User: My target is bis(5'-nucleosyl)-tetraphosphatase [asymmetrical] from the DPANN group, and my binder is a nanobody.

Target sequence: MERSAGMVLFRERNGKREYLLLHYNYKSEYWGLAKGLIEKDESEEDTALRETKEETGLEKIEFVNGFKNKIGYFLKREEKVIYKEVIWFLGKVSDENDGKVSEEHDKLGWFSYEETLKMMKFKKDRSMVVKAEKFLKNK

Starting design: QVQLAESGGGLVQPGGSLRLSCSASGGTDDLIFYGWYRQAPGKQRELVASIVLSVSGTTNYADSVKGRFTISRDNVEKRVYLEMNNLKPEDTAVYYCNAEDLTTKYWGQGTQVTVSS

Modelled complex:
């Protein structure tokens, strides 16, 4: 089993909510969310924050209390089927800059809710953004 | 259906500046991204700078050009620019304008930039 943690990242600019996407460009090209493997003795929250900072360079990130969602799925890695689990948090970004990519991604961007859903290839990731938007509208 | 045309390349001394321009025509309404790529002889084409066409206008830069190059756009005129300052011999390459929608990547013909003393 493989365990990861990540964040749906959002900000408010000019009265509008924007979500951060990272462009993955290795085996296939797609836009997705920041996440990474949970290291030995690392909490889910610390993992999500560390990976976000490493992948985006953003420093001013606040967890939104009450948002924590776990998803699980099977994937094929080489000749083995592996169960993967991802713990998703929701983070509000207050950095003035847009962030910058690390070596894993070639670009990032901030998109409206509607743009974000159109760009995301995988239903499981899109569902987290849908949940995040719904959660934020109920606040 | 998107057509891209670059201009502004040329020969410049180290430390000099150039401004590349790219015009986009055709079915541009669905574009999500403009970029500048470059290819030096014997090397792979590499991303230099990009700008997303969302409300944010987020830019991305290769580490080798950060602080020296600036990408910008004019949505009314459908143009994208690359301001190149403090040019180095290592920046010598053919520079290509790129645009993308969700399914298709579009490329210009390229413009030569040569940085030489």
């Amino acid at each position: 089993m493989e365990r990861s943690a990540g964040m749906v990242l959002f900000r408010e600019r000019n009265g509008k909510r924007e979500y951060l996407l990272l462009h993955y460009n290795y085996k296939s090209e797609y836009w997705g969310l920041a996440k990474g493997l949970i290291e030995k003795d690392e909490s889910e929250e610390d993992t999500a924050l560390r990976e976000t900072k490493e992948e985006t360079g953003l420093e001013k990130i606040e967890f939104v209390n009450g948002f924590k969602n776990k998803i699980g799925y099977f994937l094929k890695r080489e000749e083995k089927v592996i169960y993967k689990e991802v713990i998703w948090f929701l983070g509000k970004v207050s950095d003035e800059n847009d962030g910058k990519v690390s070596e894993e991604h070639d670009k990032l961007g901030w998109f409206s809710y509607e743009e974000t859903l159109k760009m995301m290839k995988f239903k499981k990731d899109r569902s987290m953004v849908v949940k995040a938007e719904k959660f934020l509208k109920n606040k | 259906q998107v057509q891209l045309a670059e201009s502004g390349g040329g020969l410049v001394q180290p430390g000099g500046s150039l401004r590349l321009s790219c015009s986009a025509s055709g079915g541009t309404d669905d574009l999500i991204f403009y970029g500048w790529y470059r290819q030096a002889p014997g090397k792979q084409r590499e991303l230099v700078a990009s700008i997303v066409l969302s409300v944010s206008g987020t830019t991305n830069y290769a580490d080798s050009v950060k602080g020296r190059f600036t990408i910008s756009r004019d949505n009314v005129e459908k143009r994208v620019y690359l301001e190149m300052n403090n040019l180095k011999p290592e920046d010598t390459a053919v520079y290509y304008c790129n645009a993308e929608d969700l399914t298709t990547k579009y490329w210009g013909q390229g413009t030569q930039v040569t940085v030489s003393s």

How does the nanobody sit?

Reply: It lies mainly against the target's strands. In CDR2, Ser54, Ser56 and Thr58 hydrogen-bond to the backbone of target Trp110, while Val52 rests on target Phe111. Phe33 in CDR1 and framework Asn60 lean on target Lys107. In CDR3, Leu102 meets Met119 on a target helix, and Lys105 forms a salt bridge with target Glu29.

These structures and all the binding effects, however plausible, are computed rather than measured. Numbering runs sequentially along each chain, without an antibody scheme, and residues are the binder's unless marked as the target's.

User: My claim is that p.Phe33His is a better predicted binder than the starting design. Agree or disagree?

Reply: Disagree; it is predicted to be about equal. Histidine keeps a ring against target Lys107 and adds a hydrogen bond to it. Elsewhere, Ile32 reaches target Met119 and Asp63 pairs with target Lys100, yet these additions bring no clear gain. The starting design remains the current lead.

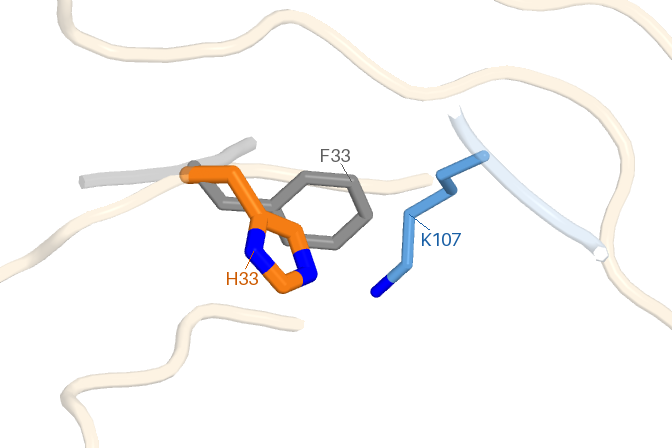
The p.Phe33His substitution beside target Lys107, with the old side chain gray, the new one orange and the target blue. Here and below, any dashes link polar atoms that lie close in one sampled model; some don't hold up in repeat predictions, and the text doesn't count them.

User: I need predicted binding at least as good as the current lead's. Does p.Lys105Asn clear that bar?

Reply: No, it is predicted to fall short, and the mutant has no reliable pose. Asparagine is shorter than lysine and neutral, so losing the salt bridge to target Glu29 is the likely cost.

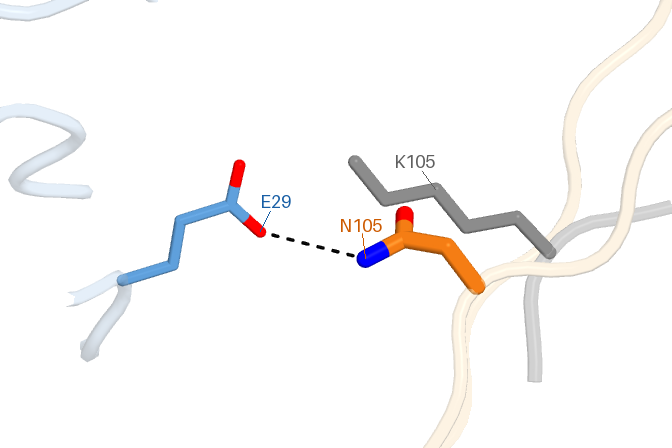
The p.Lys105Asn substitution beside target Glu29.

User: Does combining p.Phe33Tyr with p.Thr58Arg reduce the modelled hold on the target?

Reply: Yes, the modelled hold is reduced, and the binder's placement becomes uncertain. Thr58 fits against target Asp98, Leu108 and Gly109, where a long arginine may lack room. Tyrosine also adds a hydroxyl to the ring beside target Lys107, so either substitution could be responsible.

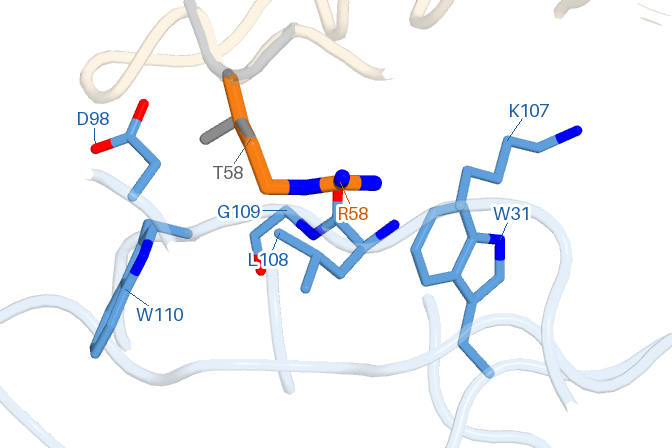
The p.Thr58Arg substitution laid onto the earlier pose, near target Asp98, Leu108, Gly109 and Trp110.

User: What consequence does p.Val52Met have for binding?

Reply: Predicted binding becomes stronger. Valine touches target Phe111, whereas the longer, flexible methionine also reaches target Trp31, plausibly covering this aromatic patch better. Ile32 meets target Trp31 too, and Val55 gains contacts with target Ser112 and Glu115, although Thr58 and Asn60 lose theirs with target Leu108. This mutant becomes the current lead.

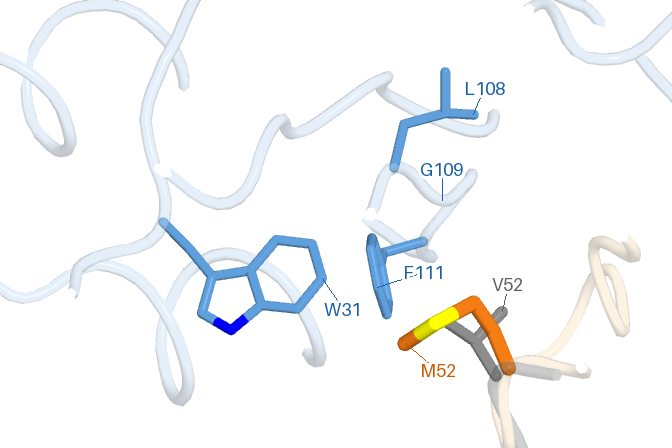
The p.Val52Met substitution among target Trp31, Leu108, Gly109 and Phe111.

User: I claim that adding p.Ile32Met improves predicted binding. Do you agree?

Reply: I disagree; the prediction is about equal. This CDR1 side chain trades target Trp31 for target Met119. Phe33, Leu47 and Ser50 gain contacts while Val55 loses some, so the changes may cancel out. Ile32 stays.

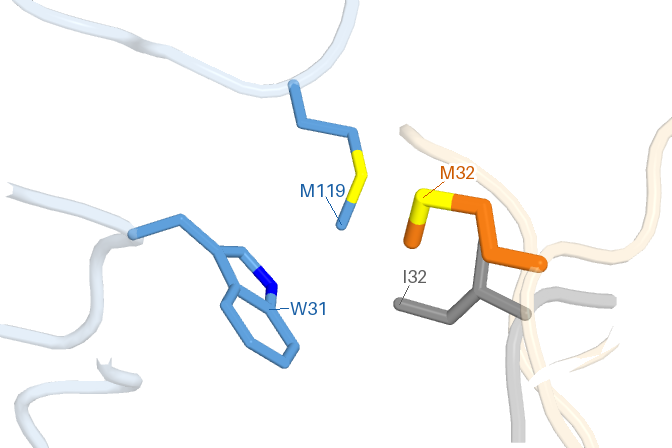
The p.Ile32Met substitution with target Trp31 and Met119.

User: Does a mutant with p.Ser54Tyr and p.Ser56Gly at least match the current lead?

Reply: No, its predicted binding falls far short, with no dependable pose. Both serines hydrogen-bond to the backbone of target Trp110. Tyrosine is probably too bulky to do the same, and glycine has no hydroxyl, but this pair cannot separate their effects.

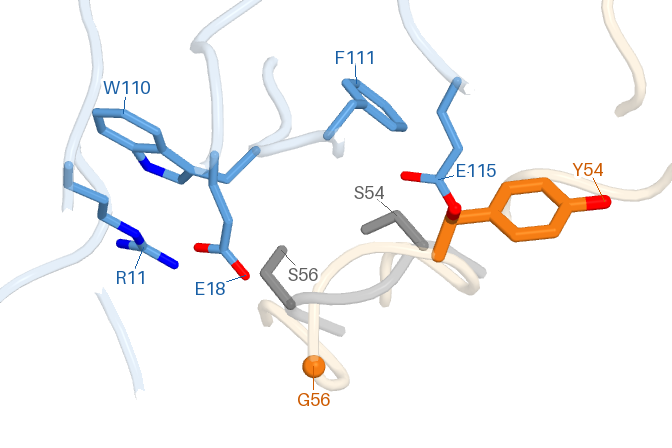
The p.Ser54Tyr and p.Ser56Gly substitutions near target Glu18, Trp110 and Phe111.

User: Do p.Met52Trp and p.Ser56Leu together loosen the expected hold?

Reply: Yes, the expected hold is greatly reduced, and no convincing arrangement emerges. Rigid tryptophan may not fit where methionine lies against target Trp31 and Phe111. Leucine's side chain, meanwhile, cannot replace serine's hydrogen bond to target Trp110.

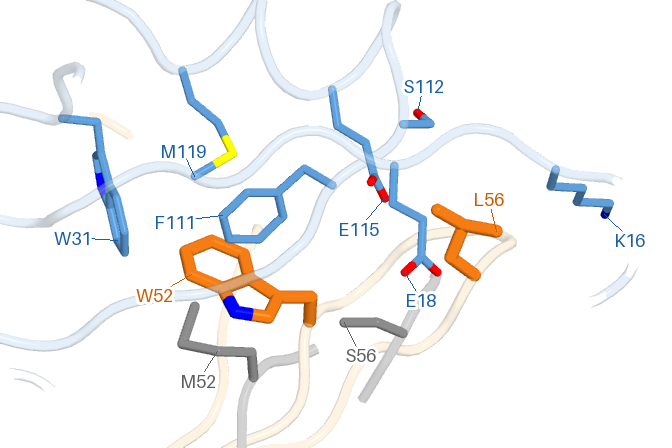
The p.Met52Trp and p.Ser56Leu substitutions near target Glu18, Trp31 and Phe111.

User: What happens to binding with p.Met52Leu, p.Val55Ser and p.Thr59Ser, all in CDR2?

Reply: It is predicted to weaken. Leu52 touches target Gly109 and Phe111 but misses target Trp31. Ser55 keeps the backbone hydrogen bond to target Glu115 while giving up valine's packing against target Glu18, Phe111 and Ser112. Position 59 loses only a glancing contact with target Asp98. Reduced packing is a plausible cause, though no substitution is isolated.

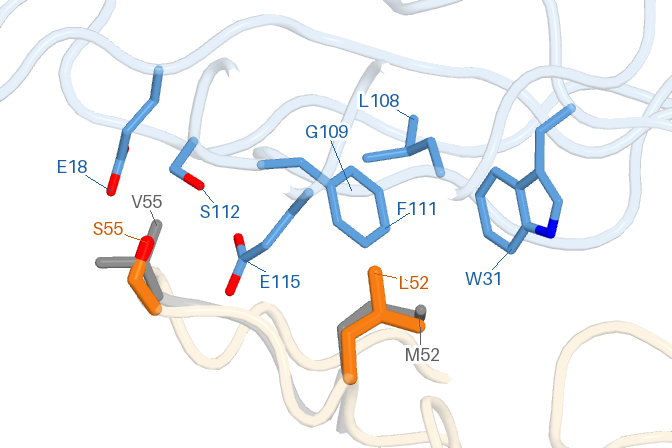
The p.Val55Ser and p.Met52Leu substitutions with target Glu18, Trp31, Phe111 and Glu115.

User: Suppose I claim that p.Ser54Tyr alone beats the current lead. Agree or disagree?

Reply: Disagree; it is predicted to bind far worse, and it cannot be placed reliably. Ser54 tucks against target Phe111 while bonding to the backbone of target Trp110. Tyrosine here is enough to do the damage, which suggests little room beside that strand.

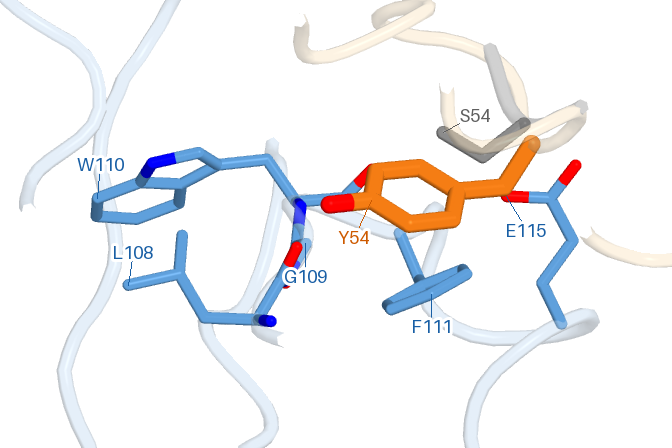
The p.Ser54Tyr substitution laid onto the earlier pose, near target Trp110, Phe111 and Glu115.

User: With the current lead as the bar, does combining p.Phe33Leu, p.Ser54Asp and p.Ser56Thr clear it?

Reply: No, computed binding falls far short, and the new contacts are uncertain. Leucine removes the ring beside target Lys107. Aspartate brings a charge near the backbone of target Trp110 and cannot donate a hydrogen bond as serine does, while threonine adds a branch nearby. Any of these could contribute.

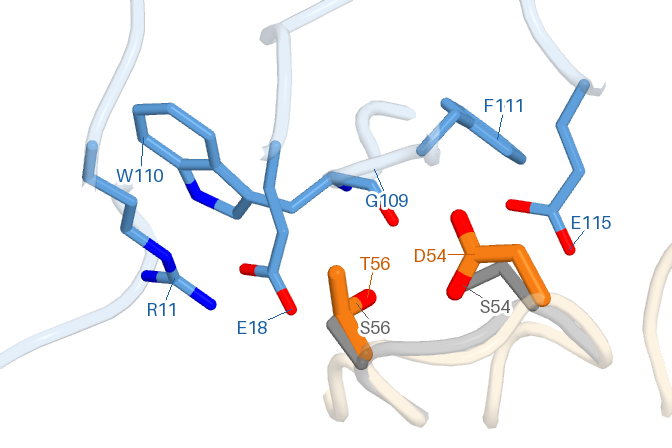
The p.Ser54Asp and p.Ser56Thr substitutions laid onto the earlier pose, near target Glu18, Trp110 and Glu115.

User: Does p.Thr58Lys reduce the predicted hold?

Reply: Yes, the predicted hold drops sharply, leaving no trustworthy pose. Nearby target Asp98 might seem to invite a positive charge, but threonine also fits against target Gly109 and bonds to the backbone of target Trp110. As with the arginine mutant, a long side chain probably spoils that close fit.

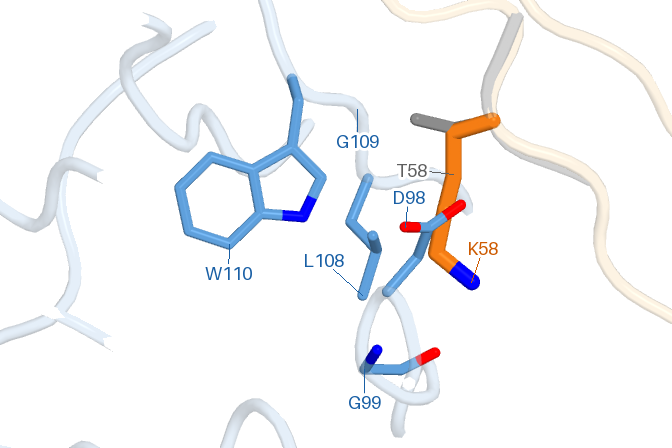
The p.Thr58Lys substitution laid onto the earlier pose, near target Asp98, Gly109 and Trp110.

User: What consequence does p.Lys105Asn have now that Met52 is present?

Reply: Predicted binding becomes much weaker, again without a settled pose. Asparagine would relieve the like-charge proximity to target Lys107, but it also removes the salt bridge to target Glu29, which appears to matter more.

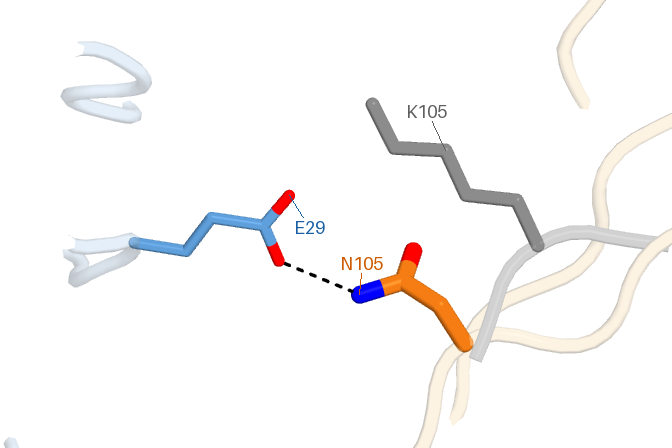
The p.Lys105Asn substitution and target Glu29.

User: My claim is that p.Tyr34Met with p.Val55Gln improves on the current lead. Agree or disagree?

Reply: Agree, it is predicted to bind better, although the direct contacts do not explain why. Position 34 in CDR1 has no steady target contact before or after, and Gln55 merely brushes target Lys16 and Glu18, giving up valine's packing and backbone bond. Glu100 also loses a salt bridge to target Lys107.

The gain may be indirect, since Ile32 moves from target Trp31 to target Phe111 and Met119 while Phe33 picks up target Trp31. Both substitutions carry forward.

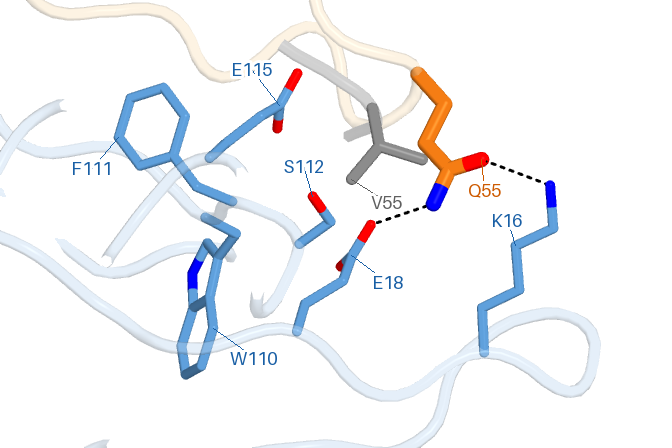
The p.Val55Gln substitution near target Lys16, Glu18, Phe111 and Glu115.

User: I need to equal this new lead at least. Does p.Ile32Leu manage that?

Reply: Yes, its predicted binding roughly matches. Leucine keeps target Met119 but releases target Phe111, which Phe33 takes up, and Met52 shifts from target Lys107 to target Gly109 and Trp110. Position 32 seems to tolerate similar hydrophobic side chains. The current lead is unchanged.

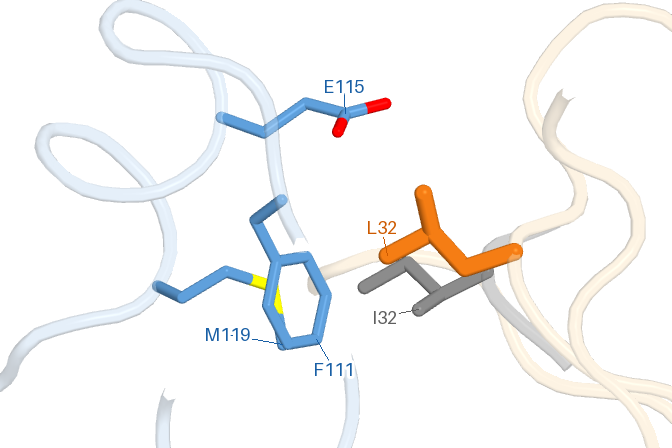
The p.Ile32Leu substitution with target Phe111, Glu115 and Met119.

User: Do p.Ser56Asn, p.Asp101Thr and p.Thr103Arg together reduce the modelled hold?

Reply: No, the modelled hold becomes firmer. By now Ser56 only grazes the target, whereas asparagine's longer amide side chain lets this position hydrogen-bond to target Glu18 and the backbone of target Trp110. Among other shifts, Glu100 regains its salt bridge to target Lys107 as Tyr37 loses a hydrogen bond there.

Positions 101 and 103 in CDR3 make no steady target contact in either design, but could alter loop shape or charge, so Asn56 cannot take sole credit. All three join the current lead.

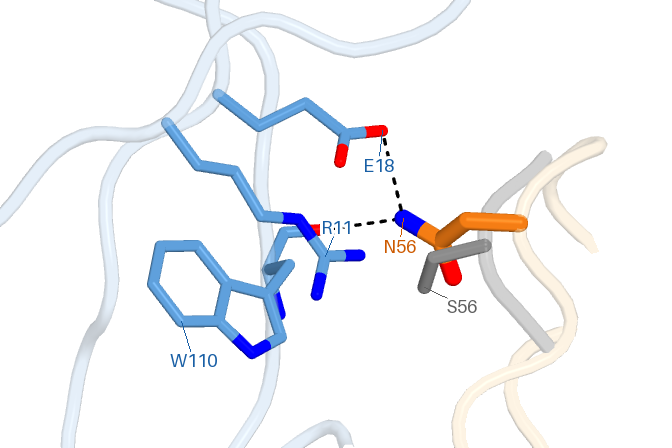
The p.Ser56Asn substitution with target Arg11, Glu18 and Trp110.

User: How does binding respond to p.Asn56Phe with p.Leu102Val?

Reply: It is predicted to become much weaker. Phe56 rests against target Glu18 but loses asparagine's hydrogen bonds, leaving a nonpolar ring in a polar spot. Val102 keeps target Met119 and loses target Lys118. Either loss could matter, and the pair is not kept.

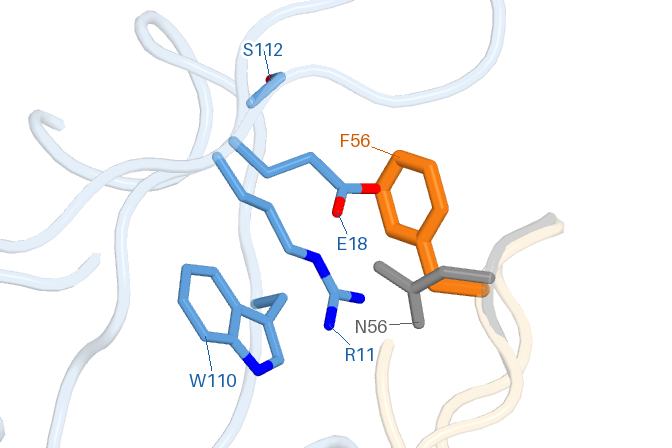
The p.Asn56Phe substitution near target Arg11, Glu18, Trp110 and Ser112.

User: I claim that p.Leu102Val by itself is a better predicted binder than the current lead. Do you agree?

Reply: I agree, it is predicted to bind better, and it becomes the current lead. Here valine touches target Lys118 and Met119 just as leucine does, so the contacts leave the gain unexplained; its compact shape may suit the helix surface. This result also points to Phe56 as the likely problem in the previous mutant.

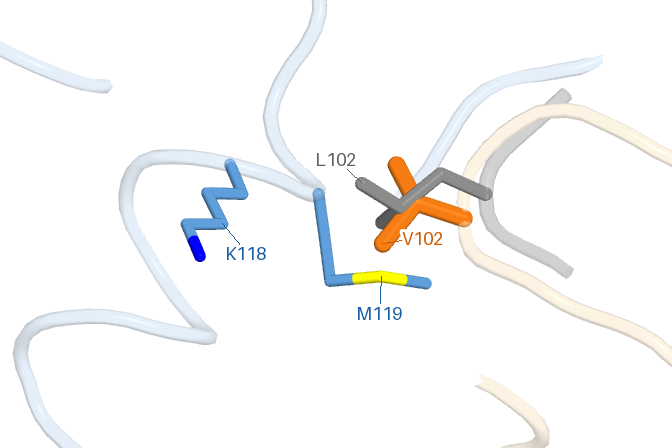
The p.Leu102Val substitution beside target Lys118 and Met119.

User: Does p.Phe33Tyr with p.Ser50Asp clear the bar that this lead sets?

Reply: No, predicted binding falls far short, with no well-defined pose. Phe33 now lies against target Trp31 and Phe111, where an added hydroxyl may be hard to accommodate. Ser50 in CDR2 only skims target Lys107, and aspartate might bury a charge without pairing well. Both Tyr33 mutants carry another substitution, so blame remains open.

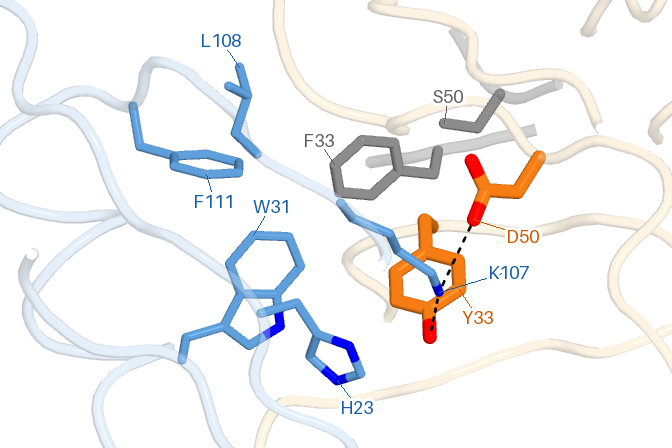
The p.Phe33Tyr and p.Ser50Asp substitutions near target Trp31, Lys107 and Phe111.

User: Which design is best overall?

Reply: It is the one carrying p.Tyr34Met, p.Val52Met, p.Val55Gln, p.Ser56Asn, p.Asp101Thr, p.Leu102Val and p.Thr103Arg. It is predicted to bind far better than the starting design, with a confidently modelled interface.

Final sequence: QVQLAESGGGLVQPGGSLRLSCSASGGTDDLIFMGWYRQAPGKQRELVASIMLSQNGTTNYADSVKGRFTISRDNVEKRVYLEMNNLKPEDTAVYYCNAETVRTKYWGQGTQVTVSS

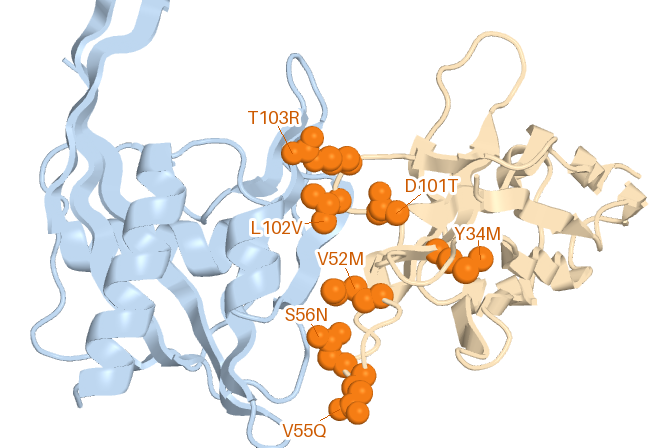
The whole final complex, with the target pale blue, the binder pale orange and side chains that differ from the start as orange spheres.

User: What does this target want from a binder?

Reply: The predictions favor hydrophobic cover for target Trp31 and Phe111, supplied by aromatic Phe33 and flexible Met52, with Ile32 and compact Val102 against target Met119. Along the target's strand and its neighbors, they favor modest polar side chains: Asn56 bonds to target Glu18 and the Trp110 backbone, Thr58 to target Asp98, and Asn60 to the backbone of target Leu108. Complementary charges complete the interface, with Lys105 facing target Glu29 and Glu100 facing target Lys107.

The predictions most clearly argue against replacing small Ser54 with tyrosine, Thr58 with lysine, or Lys105 with neutral asparagine. A large nonpolar residue at 56 also looks unfavorable. Tryptophan at 52, tyrosine at 33 and aspartate at 50 or 54 deserve caution, though that evidence comes only from combined substitutions.